Student: An arginine stands out from a helix of our target, a nonstructural protein from Microviridae, offering both a charged tip and a long, partly nonpolar stem.

The target sequence is: MRLGVFTVRDEKVGLFLPPFYARNKGEAIRSFADAARNKDHNFAKYPEDFTLYELGTFDDETSTFELPIPARVASVSEVMPDIS

The starting design, a 72-residue minibinder, is: MSEEEIRIIADIIDALREDVEQSDEKLEEVRDILRSIRRRIQEIRDTHPELYRALKQKIDDVLAMIEEKLRQ

The two are predicted to dock like this:
């Protein structure tokens, strides 16, 4: 199975948070949006400042990563437009 | 809403469909996200009516899949 590798960029600071795995992009988006629903979370406080990126994949058969150029997926505001 | 934002929304809907097709986990959370997106795209109903109809159809298709799974 190939796992997706994702991160979130804090656009205000210009830094990427520690990466995480998801089975696919949709699962990553769901997890990202779920974090944003927590009104005490920085994602909810600053929804235009956090952006989900797809970094690549991890192949569990070969134990290898494929990490191309990071691809922007969505900001918090784009997945949760009513929370701002 | 810009053309770039519309494309991003289309990609989000397609990704969420794949999640629902591959997993029965957290269907209510995906439903809530899709309902939020459906409200958002009403902004383009008058300016991009064909894109609006296409996106709404994509959303409603996934919502129907979710509701069927939740009934089981």
């Amino acid at each position: 199975m190939r796992l997706g590798v994702f991160t979130v960029r804090d656009e205000k600071v210009g830094l990427f948070l520690p990466p995480f795995y998801a089975r696919n992009k949709g699962e990553a988006i769901r997890s990202f949006a779920d974090a944003a629903r927590n009104k005490d979370h920085n994602f909810a406080k600053y929804p235009e400042d956090f952006t989900l990126y797809e970094l690549g994949t991890f192949d569990d058969e070969t134990s290898t990563f494929e990490l191309p150029i990071p691809a922007r997926v969505a900001s918090v505001s784009e997945v949760m437009p009513d929370i701002s | 809403m810009s053309e770039e934002e519309i494309r991003i929304i289309a990609d989000i809907i397609d990704a969420l469909r794949e999640d629902v097709e591959q997993s029965d986990e957290k269907l209510e959370e995906v439903r809530d996200i899709l309902r939020s997106i459906r409200r958002r795209i009403q902004e383009i109903r008058d300016t991009h009516p064909e894109l609006y109809r296409a996106l709404k159809q994509k959303i409603d298709d996934v919502l129907a899949m979710i509701e069927e799974k939740l009934r089981q």

How are substitutions in the binder judged?

Tutor: Each step is compared with the template, meaning the best design so far. All structures and outcomes here are computed, and none reflects a measured affinity.

Student: Is binding gained or reduced with glutamate 29 to aspartate and aspartate 61 to glutamate?

Tutor: Neither; predicted binding is about the same, and the starting design remains the template. That design has no reliable placement on the target, so there are no old contacts to compare. In the variant, Asp29 on the binder's second helix forms a salt bridge with target Arg37 but lies near target Asp34, so attraction and repulsion may cancel. Glu61, on the binder's third helix, makes no lasting contact.

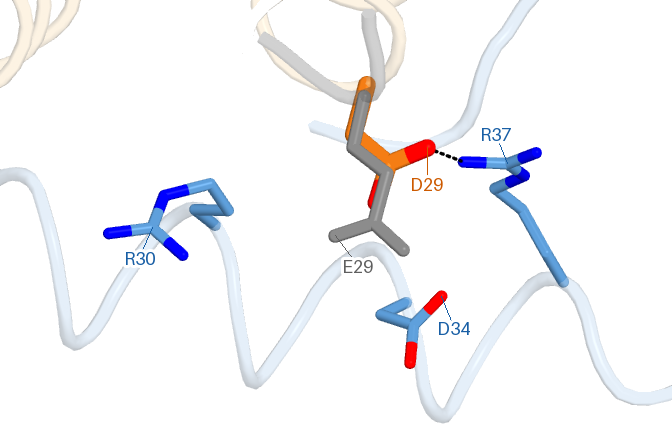
Glutamate 29 to aspartate beside target Arg30, Asp34 and Arg37, with the old side chain gray, the new one orange and target residues blue. In every panel, a dashed line is a polar contact in that particular model; the discussion ignores those that don't recur across predictions.

Student: Is binding preserved with isoleucine 12 to leucine and serine 36 to glutamate?

Tutor: No, it is predicted to fall. One substitution reshapes a nonpolar side chain on the binder's first helix, and the other adds negative charge to its second. Neither design docks reliably, so contacts cannot explain the loss.

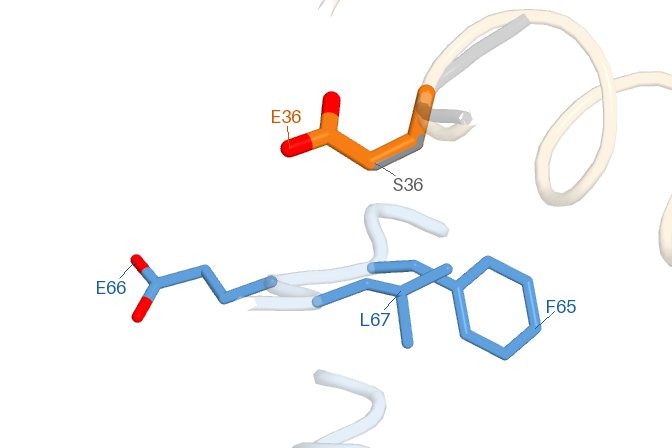
Serine 36 to glutamate near target Phe65, Glu66 and Leu67, with the old binder overlaid on the new pose.

Student: A colleague asks about aspartate 19 to glutamine with glutamate 29 to aspartate. Does that bind more poorly than the template, or more strongly?

Tutor: More poorly, by prediction. The binder's first helix loses a charge, and an acid on its second is shortened. The model settles on no arrangement that would show why this hurts.

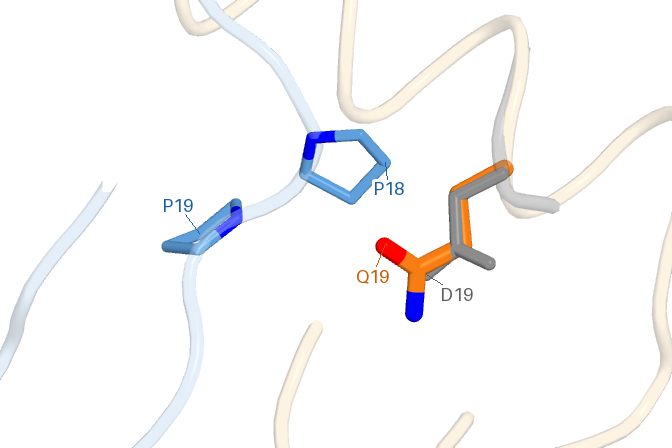
Aspartate 19 to glutamine near target Pro18 and Pro19, with the old binder overlaid on the new pose.

Student: What is your best estimate for glutamine 22 to asparagine with arginine 40 to glutamine?

Tutor: The pair weakens binding, by the computed estimate. It shortens an amide on the binder's first helix and takes a positive charge from its second, but there are no trustworthy contacts to interpret.

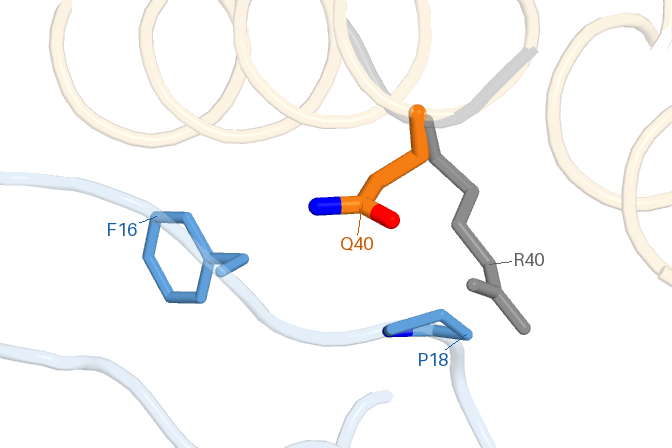
Arginine 40 to glutamine near target Phe16 and Pro18, with the old binder overlaid on the new pose.

Student: Do aspartate 19 to histidine and lysine 26 to histidine bring about stronger binding?

Tutor: No, modelled binding weakens. Mostly neutral rings replace charges on the binder's first helix and the loop after it. Their partners on the target, if any, are uncertain.

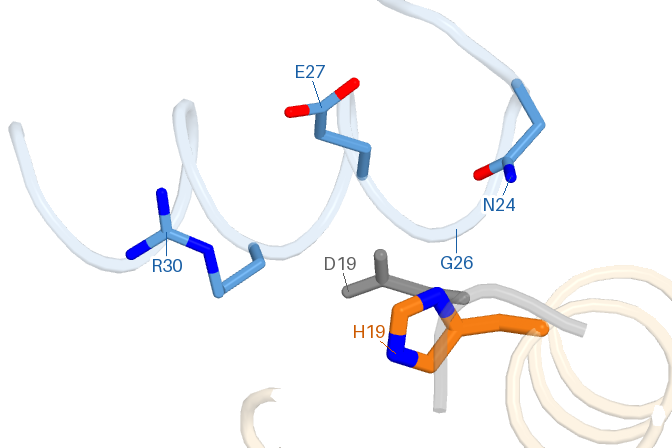
Aspartate 19 to histidine beside target Asn24, Gly26, Glu27 and Arg30.

Student: Is binding gained or reduced when isoleucine 12 to leucine is paired with lysine 26 to histidine?

Tutor: Reduced, in the prediction. Each substitution has now appeared in two losing pairs, but without a dependable pose or a test of either alone, neither can be blamed.

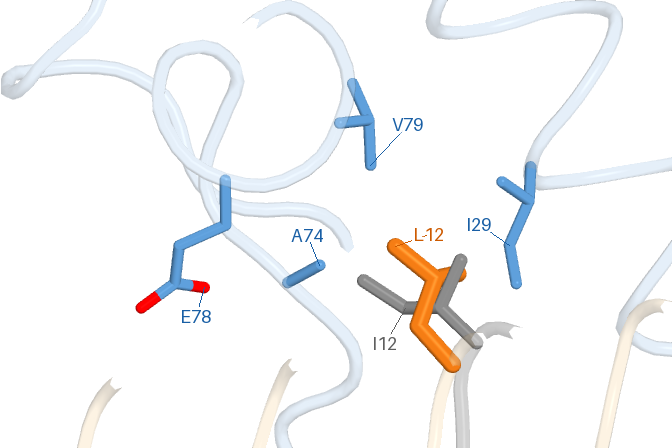
Isoleucine 12 to leucine beside target Ile29, Ala74, Glu78 and Val79.

Student: Does binding hold up with glutamate 25 to methionine and aspartate 32 to asparagine?

Tutor: No, it is expected to drop. The binder gives up negative charges in its loop and second helix. Its placement is still unresolved, and so is the cause.

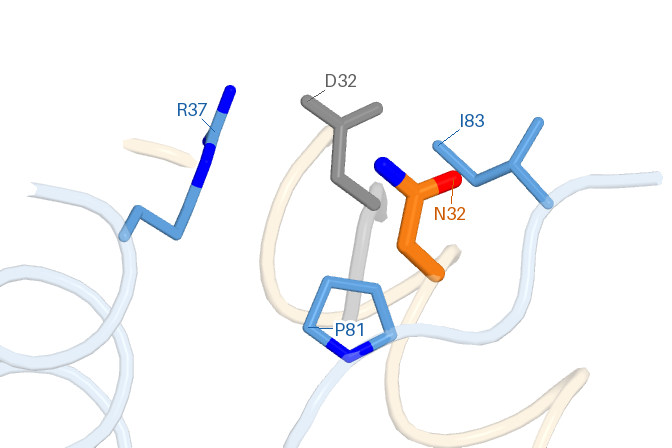
Aspartate 32 to asparagine beside target Arg37, Pro81 and Ile83.

Student: Should my colleague expect poorer or better binding from glutamate 5 to glutamine with glutamate 25 to arginine?

Tutor: Poorer, according to the model. Neutralizing an acid on the first helix and reversing a loop charge make the binder more positive, but no convincing interface emerges to explain the result.

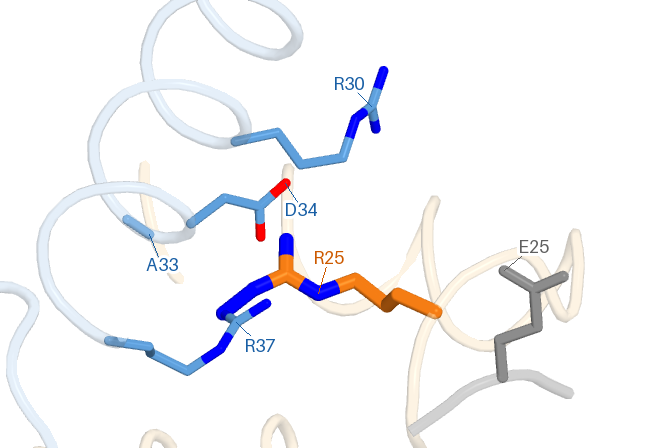
Glutamate 25 to arginine near target Arg30, Ala33, Asp34 and Arg37, with the old binder overlaid on the new pose.

Student: Would you estimate that alanine 15 to glutamine with leucine 16 to isoleucine strengthens, weakens or preserves binding?

Tutor: It weakens predicted binding. Both sit on the binder's first helix, and both new residues favor a helix somewhat less than the old ones. That is only a possible reason, since the contacts are uncertain.

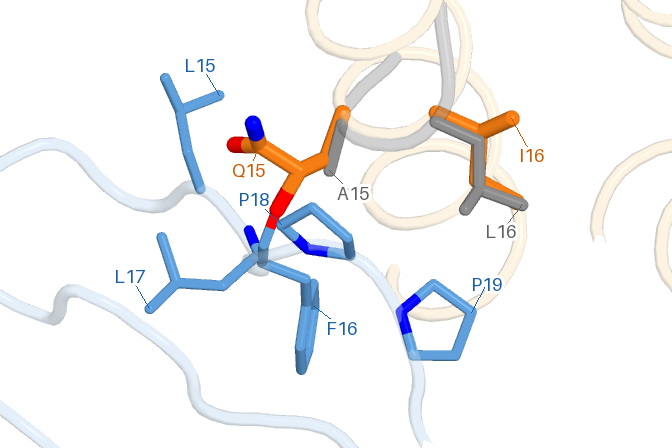
Alanine 15 to glutamine and leucine 16 to isoleucine near target Leu15 through Pro19, with the old binder overlaid on the new pose.

Student: Does stronger binding result from isoleucine 12 to arginine and lysine 26 to aspartate?

Tutor: No, computed binding weakens. A nonpolar position on the binder's first helix becomes charged, and a loop charge is reversed. Again the docking is too doubtful to supply a reason.

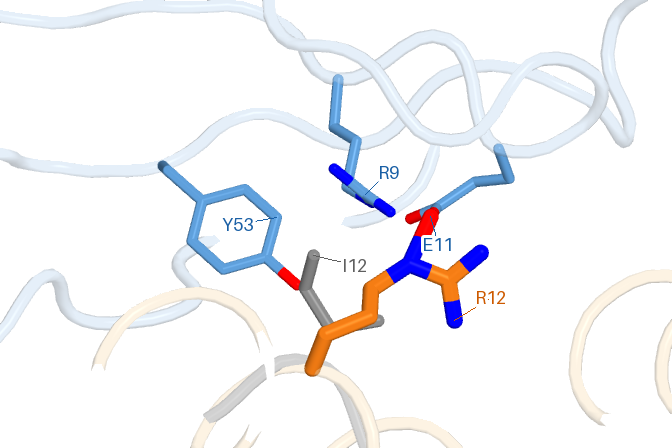
Isoleucine 12 to arginine near target Arg9, Glu11 and Tyr53, with the old binder overlaid on the new pose.

Student: Is binding gained or reduced with glutamate 29 to leucine and valine 30 to threonine?

Tutor: Gained, by a large predicted margin, and both substitutions enter the template. The previously unplaced binder now has a defined pose. Its Leu29, on the second helix, rests against target Arg30, Asp34 and Arg37, while its Thr30 only grazes target Arg30.

Those target residues are charged, but their stems offer a nonpolar surface. Leucine can plausibly cover that surface without the repulsion an acid would meet from target Asp34. The contacts point to the leucine, though this step cannot separate it from the threonine.

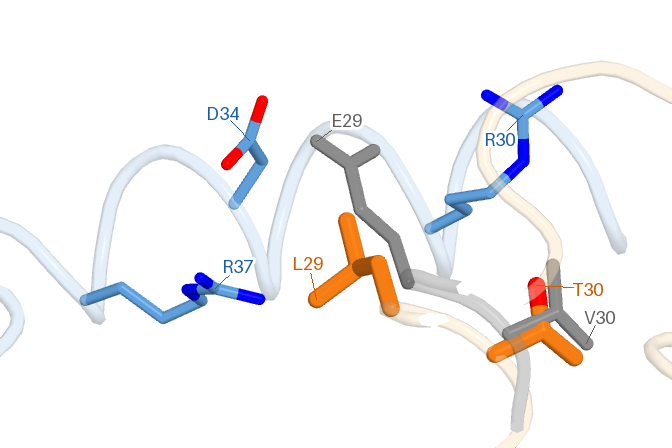
Glutamate 29 to leucine and valine 30 to threonine beside target Arg30, Asp34 and Arg37.

Student: Is binding preserved with isoleucine 8 to threonine and aspartate 19 to asparagine?

Tutor: No, it is predicted to fall below the new template's. On the binder's first helix, Ile8 lies against target Glu78, and threonine keeps that contact while adding target Ala74. Binder Asp19 forms salt bridges with target Arg23 and Arg30, whereas asparagine makes hydrogen bonds to target Asn24 and Arg30.

Elsewhere some contacts appear, including binder Ile33 against target Arg30, but binder Lys26 loses its salt bridge to target Asp34. The new neutral contacts may not repay the lost charge pairs.

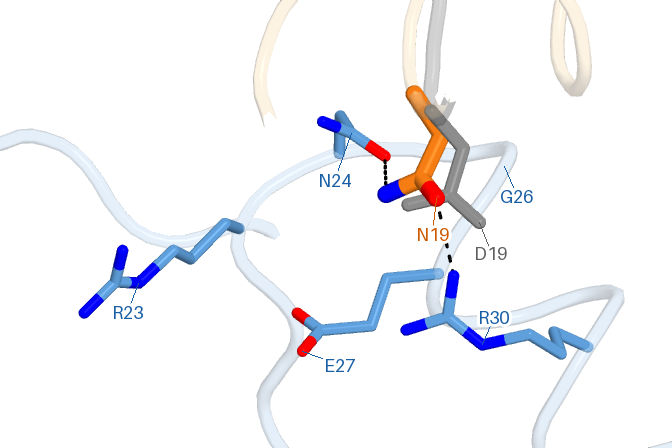
Aspartate 19 to asparagine beside target Arg23, Asn24, Gly26, Glu27 and Arg30.

Student: My colleague wonders about leucine 29 to glutamine with aspartate 32 to glutamine. Is that poorer or better than the template?

Tutor: Poorer, in predicted binding. Binder Gln29 still touches target Arg30 but gives up the leucine's packing against target Asp34 and Arg37. Binder position 32 only brushes target Arg37 either way. In the binder's loop, Glu25 gains a salt bridge to target Arg23, while Lys26 loses its own to target Asp34. A reasonable inference is that polar glutamine covers this patch less well than leucine.

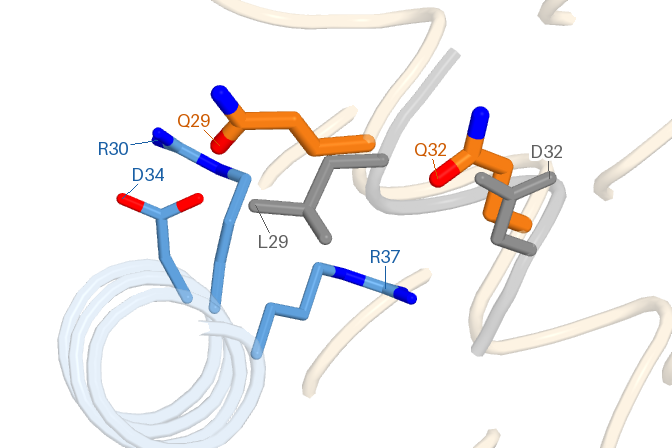
Leucine 29 to glutamine and aspartate 32 to glutamine beside target Arg30, Asp34 and Arg37.

Student: What is your estimate for glutamate 25 to aspartate with arginine 39 to glutamate?

Tutor: It weakens binding greatly, by the computed estimate. Binder Glu25 sits near the like charge of target Glu27, while the shorter aspartate just skims target Arg30. On the binder's second helix, Arg39 forms a salt bridge with target Asp82, and glutamate there finds no stable partner. Losing that bridge probably outweighs any relief in the loop, although neither substitution is tested alone.

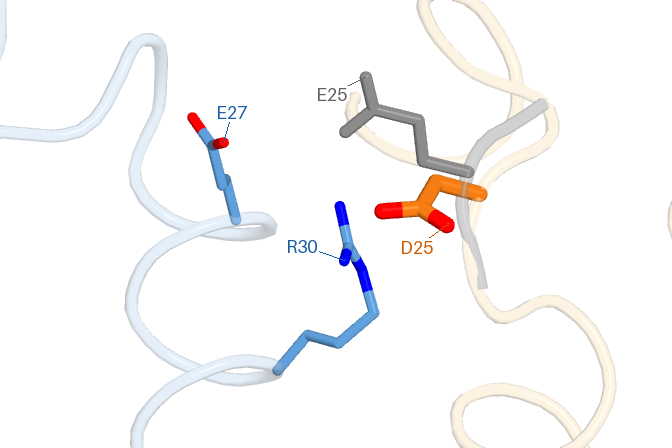
Glutamate 25 to aspartate beside target Glu27 and Arg30.

Student: Do leucine 16 to glutamine and leucine 29 to phenylalanine give stronger binding than the template?

Tutor: No, modelled binding is far weaker. In the template, binder Leu16 leans on target Ile29, and binder Leu29 covers target Arg30, Asp34 and Arg37. The variant no longer docks reliably. Glutamine may be too polar for the first patch, phenylalanine too bulky for the second, or both.

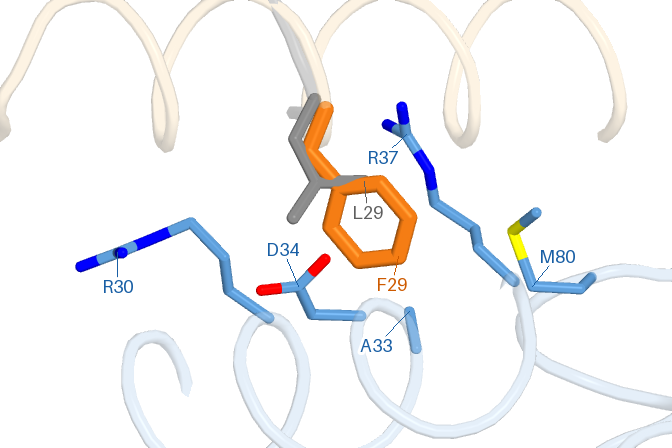
Leucine 29 to phenylalanine near target Arg30, Ala33, Asp34, Arg37 and Met80, with the variant overlaid on the earlier pose.

Student: Is binding gained or reduced with isoleucine 8 to glutamine and lysine 26 to aspartate?

Tutor: Gained, by prediction, and both join the template. Binder position 8 trades packing against target Glu78 for a hydrogen bond to target Arg72, on a strand. Binder position 26 stays against target Arg30, but its salt bridge moves from target Asp34 to that arginine.

Either new polar contact could account for the gain. The same aspartate is part of an earlier losing pair, with arginine at binder position 12, so its value may depend on the rest of the design.

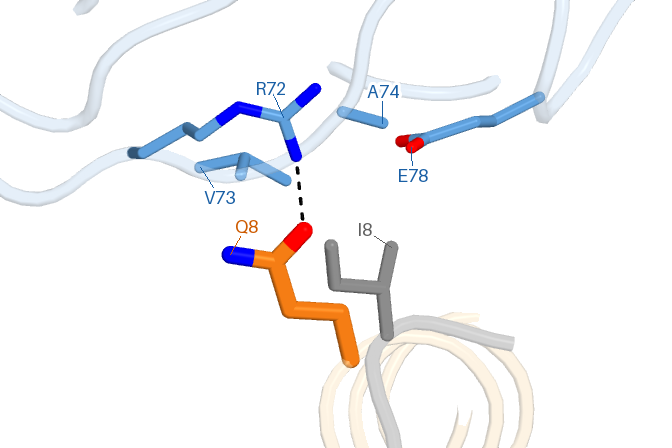
Isoleucine 8 to glutamine beside target Arg72, Val73, Ala74 and Glu78.

Student: Is binding preserved with isoleucine 33 to tyrosine and arginine 40 to lysine?

Tutor: No, it is predicted to fall sharply. Binder Ile33, on the second helix, nestles among target Ala33, Val79 and Pro81, whereas tyrosine meets target Ile29 instead. Binder Arg40 lies along target Glu78 and hydrogen bonds to its backbone, while lysine holds no steady contact.

The pose also shifts, separating binder Gln8, Ile12 and Leu16 from target Arg72, Ala74 and Ile29, respectively. The ring may be too large for its niche, and lysine may lack the reach and flat hydrogen-bonding head that arginine uses here.

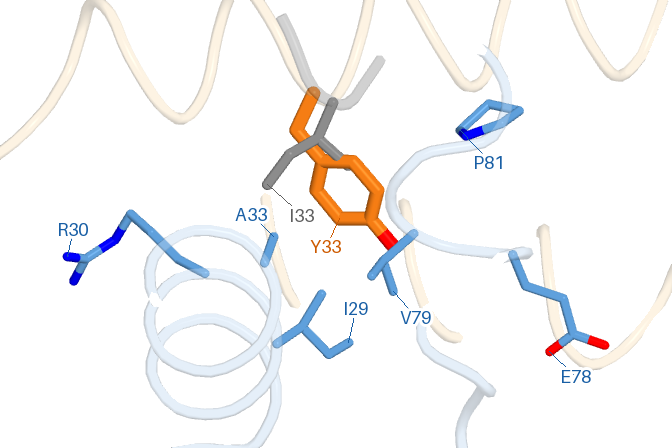
Isoleucine 33 to tyrosine beside target Ile29, Arg30, Ala33, Glu78, Val79 and Pro81.

Student: What should I tell my colleague about alanine 15 to leucine with threonine 30 to aspartate: poorer binding or better?

Tutor: Far poorer, according to the model. In the template, binder Ala15 fits against target Lys25, and binder Thr30 lightly touches target Arg30. The variant has no dependable pose. Leucine might crowd a close approach, or aspartate might be costly in a sheltered spot, but no contacts confirm either idea.

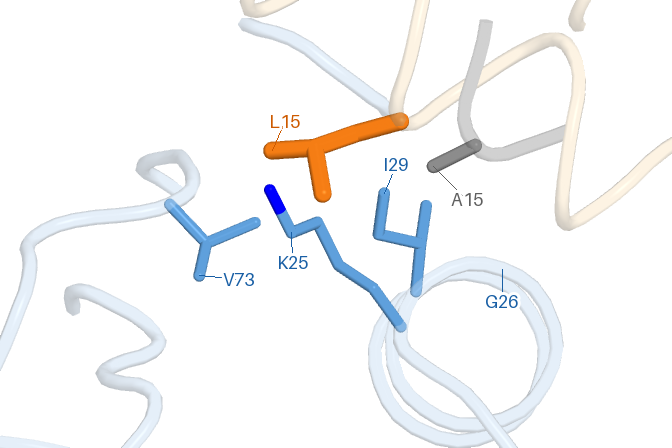
Alanine 15 to leucine near target Lys25, Gly26, Ile29 and Val73, with the variant overlaid on the earlier pose.

Student: Do aspartate 19 to glutamate and aspartate 32 to arginine bring about stronger binding?

Tutor: No, predicted binding is much weaker. Binder Asp19 lies against target Gly26 and Glu27 and forms a salt bridge with target Arg30. Glutamate keeps these, adding a bridge to target Arg23 and a hydrogen bond to target Asn24, but its charge comes close to that of target Glu27. Binder Arg32 retains the aspartate's contact with target Pro81 and backbone hydrogen bond to target Asp82, adding packing there and a hydrogen bond to the backbone of target Ile83.

Meanwhile, binder Ile12 loses touch with target Ile29. That and the repulsion may contribute, but the contacts do not fully explain so large a loss.

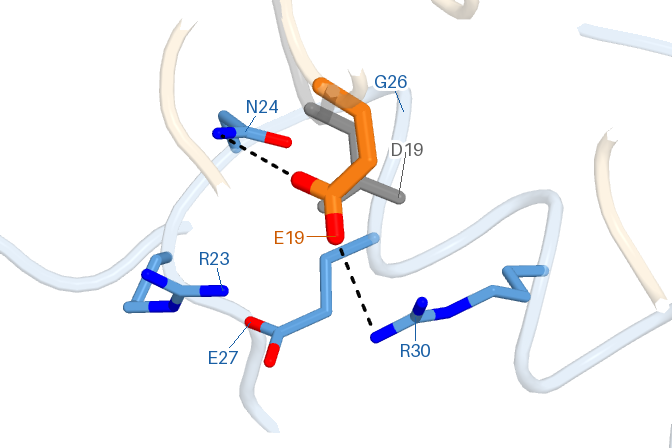
Aspartate 19 to glutamate beside target Arg23, Asn24, Gly26, Glu27 and Arg30.

Student: Which design comes out best overall?

Tutor: The one carrying isoleucine 8 to glutamine, lysine 26 to aspartate, glutamate 29 to leucine and valine 30 to threonine. It is predicted to bind far better than the start, with moderate confidence in the interface.

Its sequence is: MSEEEIRQIADIIDALREDVEQSDEDLELTRDILRSIRRRIQEIRDTHPELYRALKQKIDDVLAMIEEKLRQ

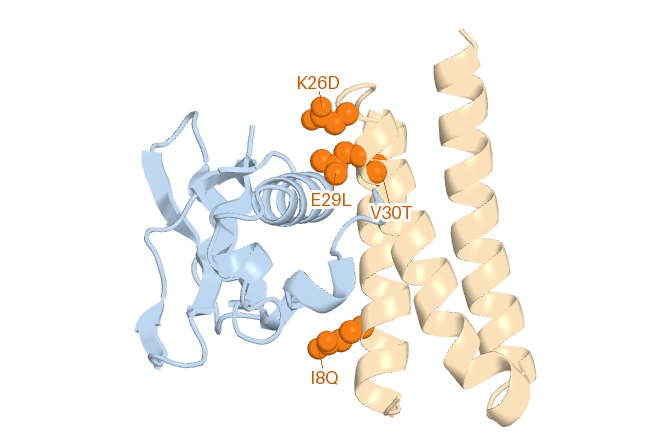
The whole final complex, with the target pale blue, the binder pale orange and side chains that differ from the start as orange spheres.

Student: What does this target want from a binder?

Tutor: The predictions favor a nonpolar center of medium-sized side chains, with polar partners around it. Binder Leu29 covers the stems of target Arg30, Asp34 and Arg37, and binder Ile33 fits against target Ala33, Val79 and Pro81. Binder Ile12 and Leu16 share target Ile29, while the binder's small Ala15 sits by target Lys25.

Around that center, the models favor aspartates at binder positions 19 and 26, both paired with target Arg30, and glutamine at binder position 8 for target Arg72. Binder Arg39 and Arg40 engage target Asp82 and Glu78, while binder Asp32 and Ser36 hydrogen bond to the target's backbone nearby.

Because substitutions come in pairs, advice on any one position is an inference. With that limit, the predictions argue against polar or aromatic residues at binder position 29, a polar one at 16, and added bulk at 15 or 33. They also discourage an acid at binder position 30 and replacement of the binder's Asp19, Arg39 or Arg40, even where the charge is kept.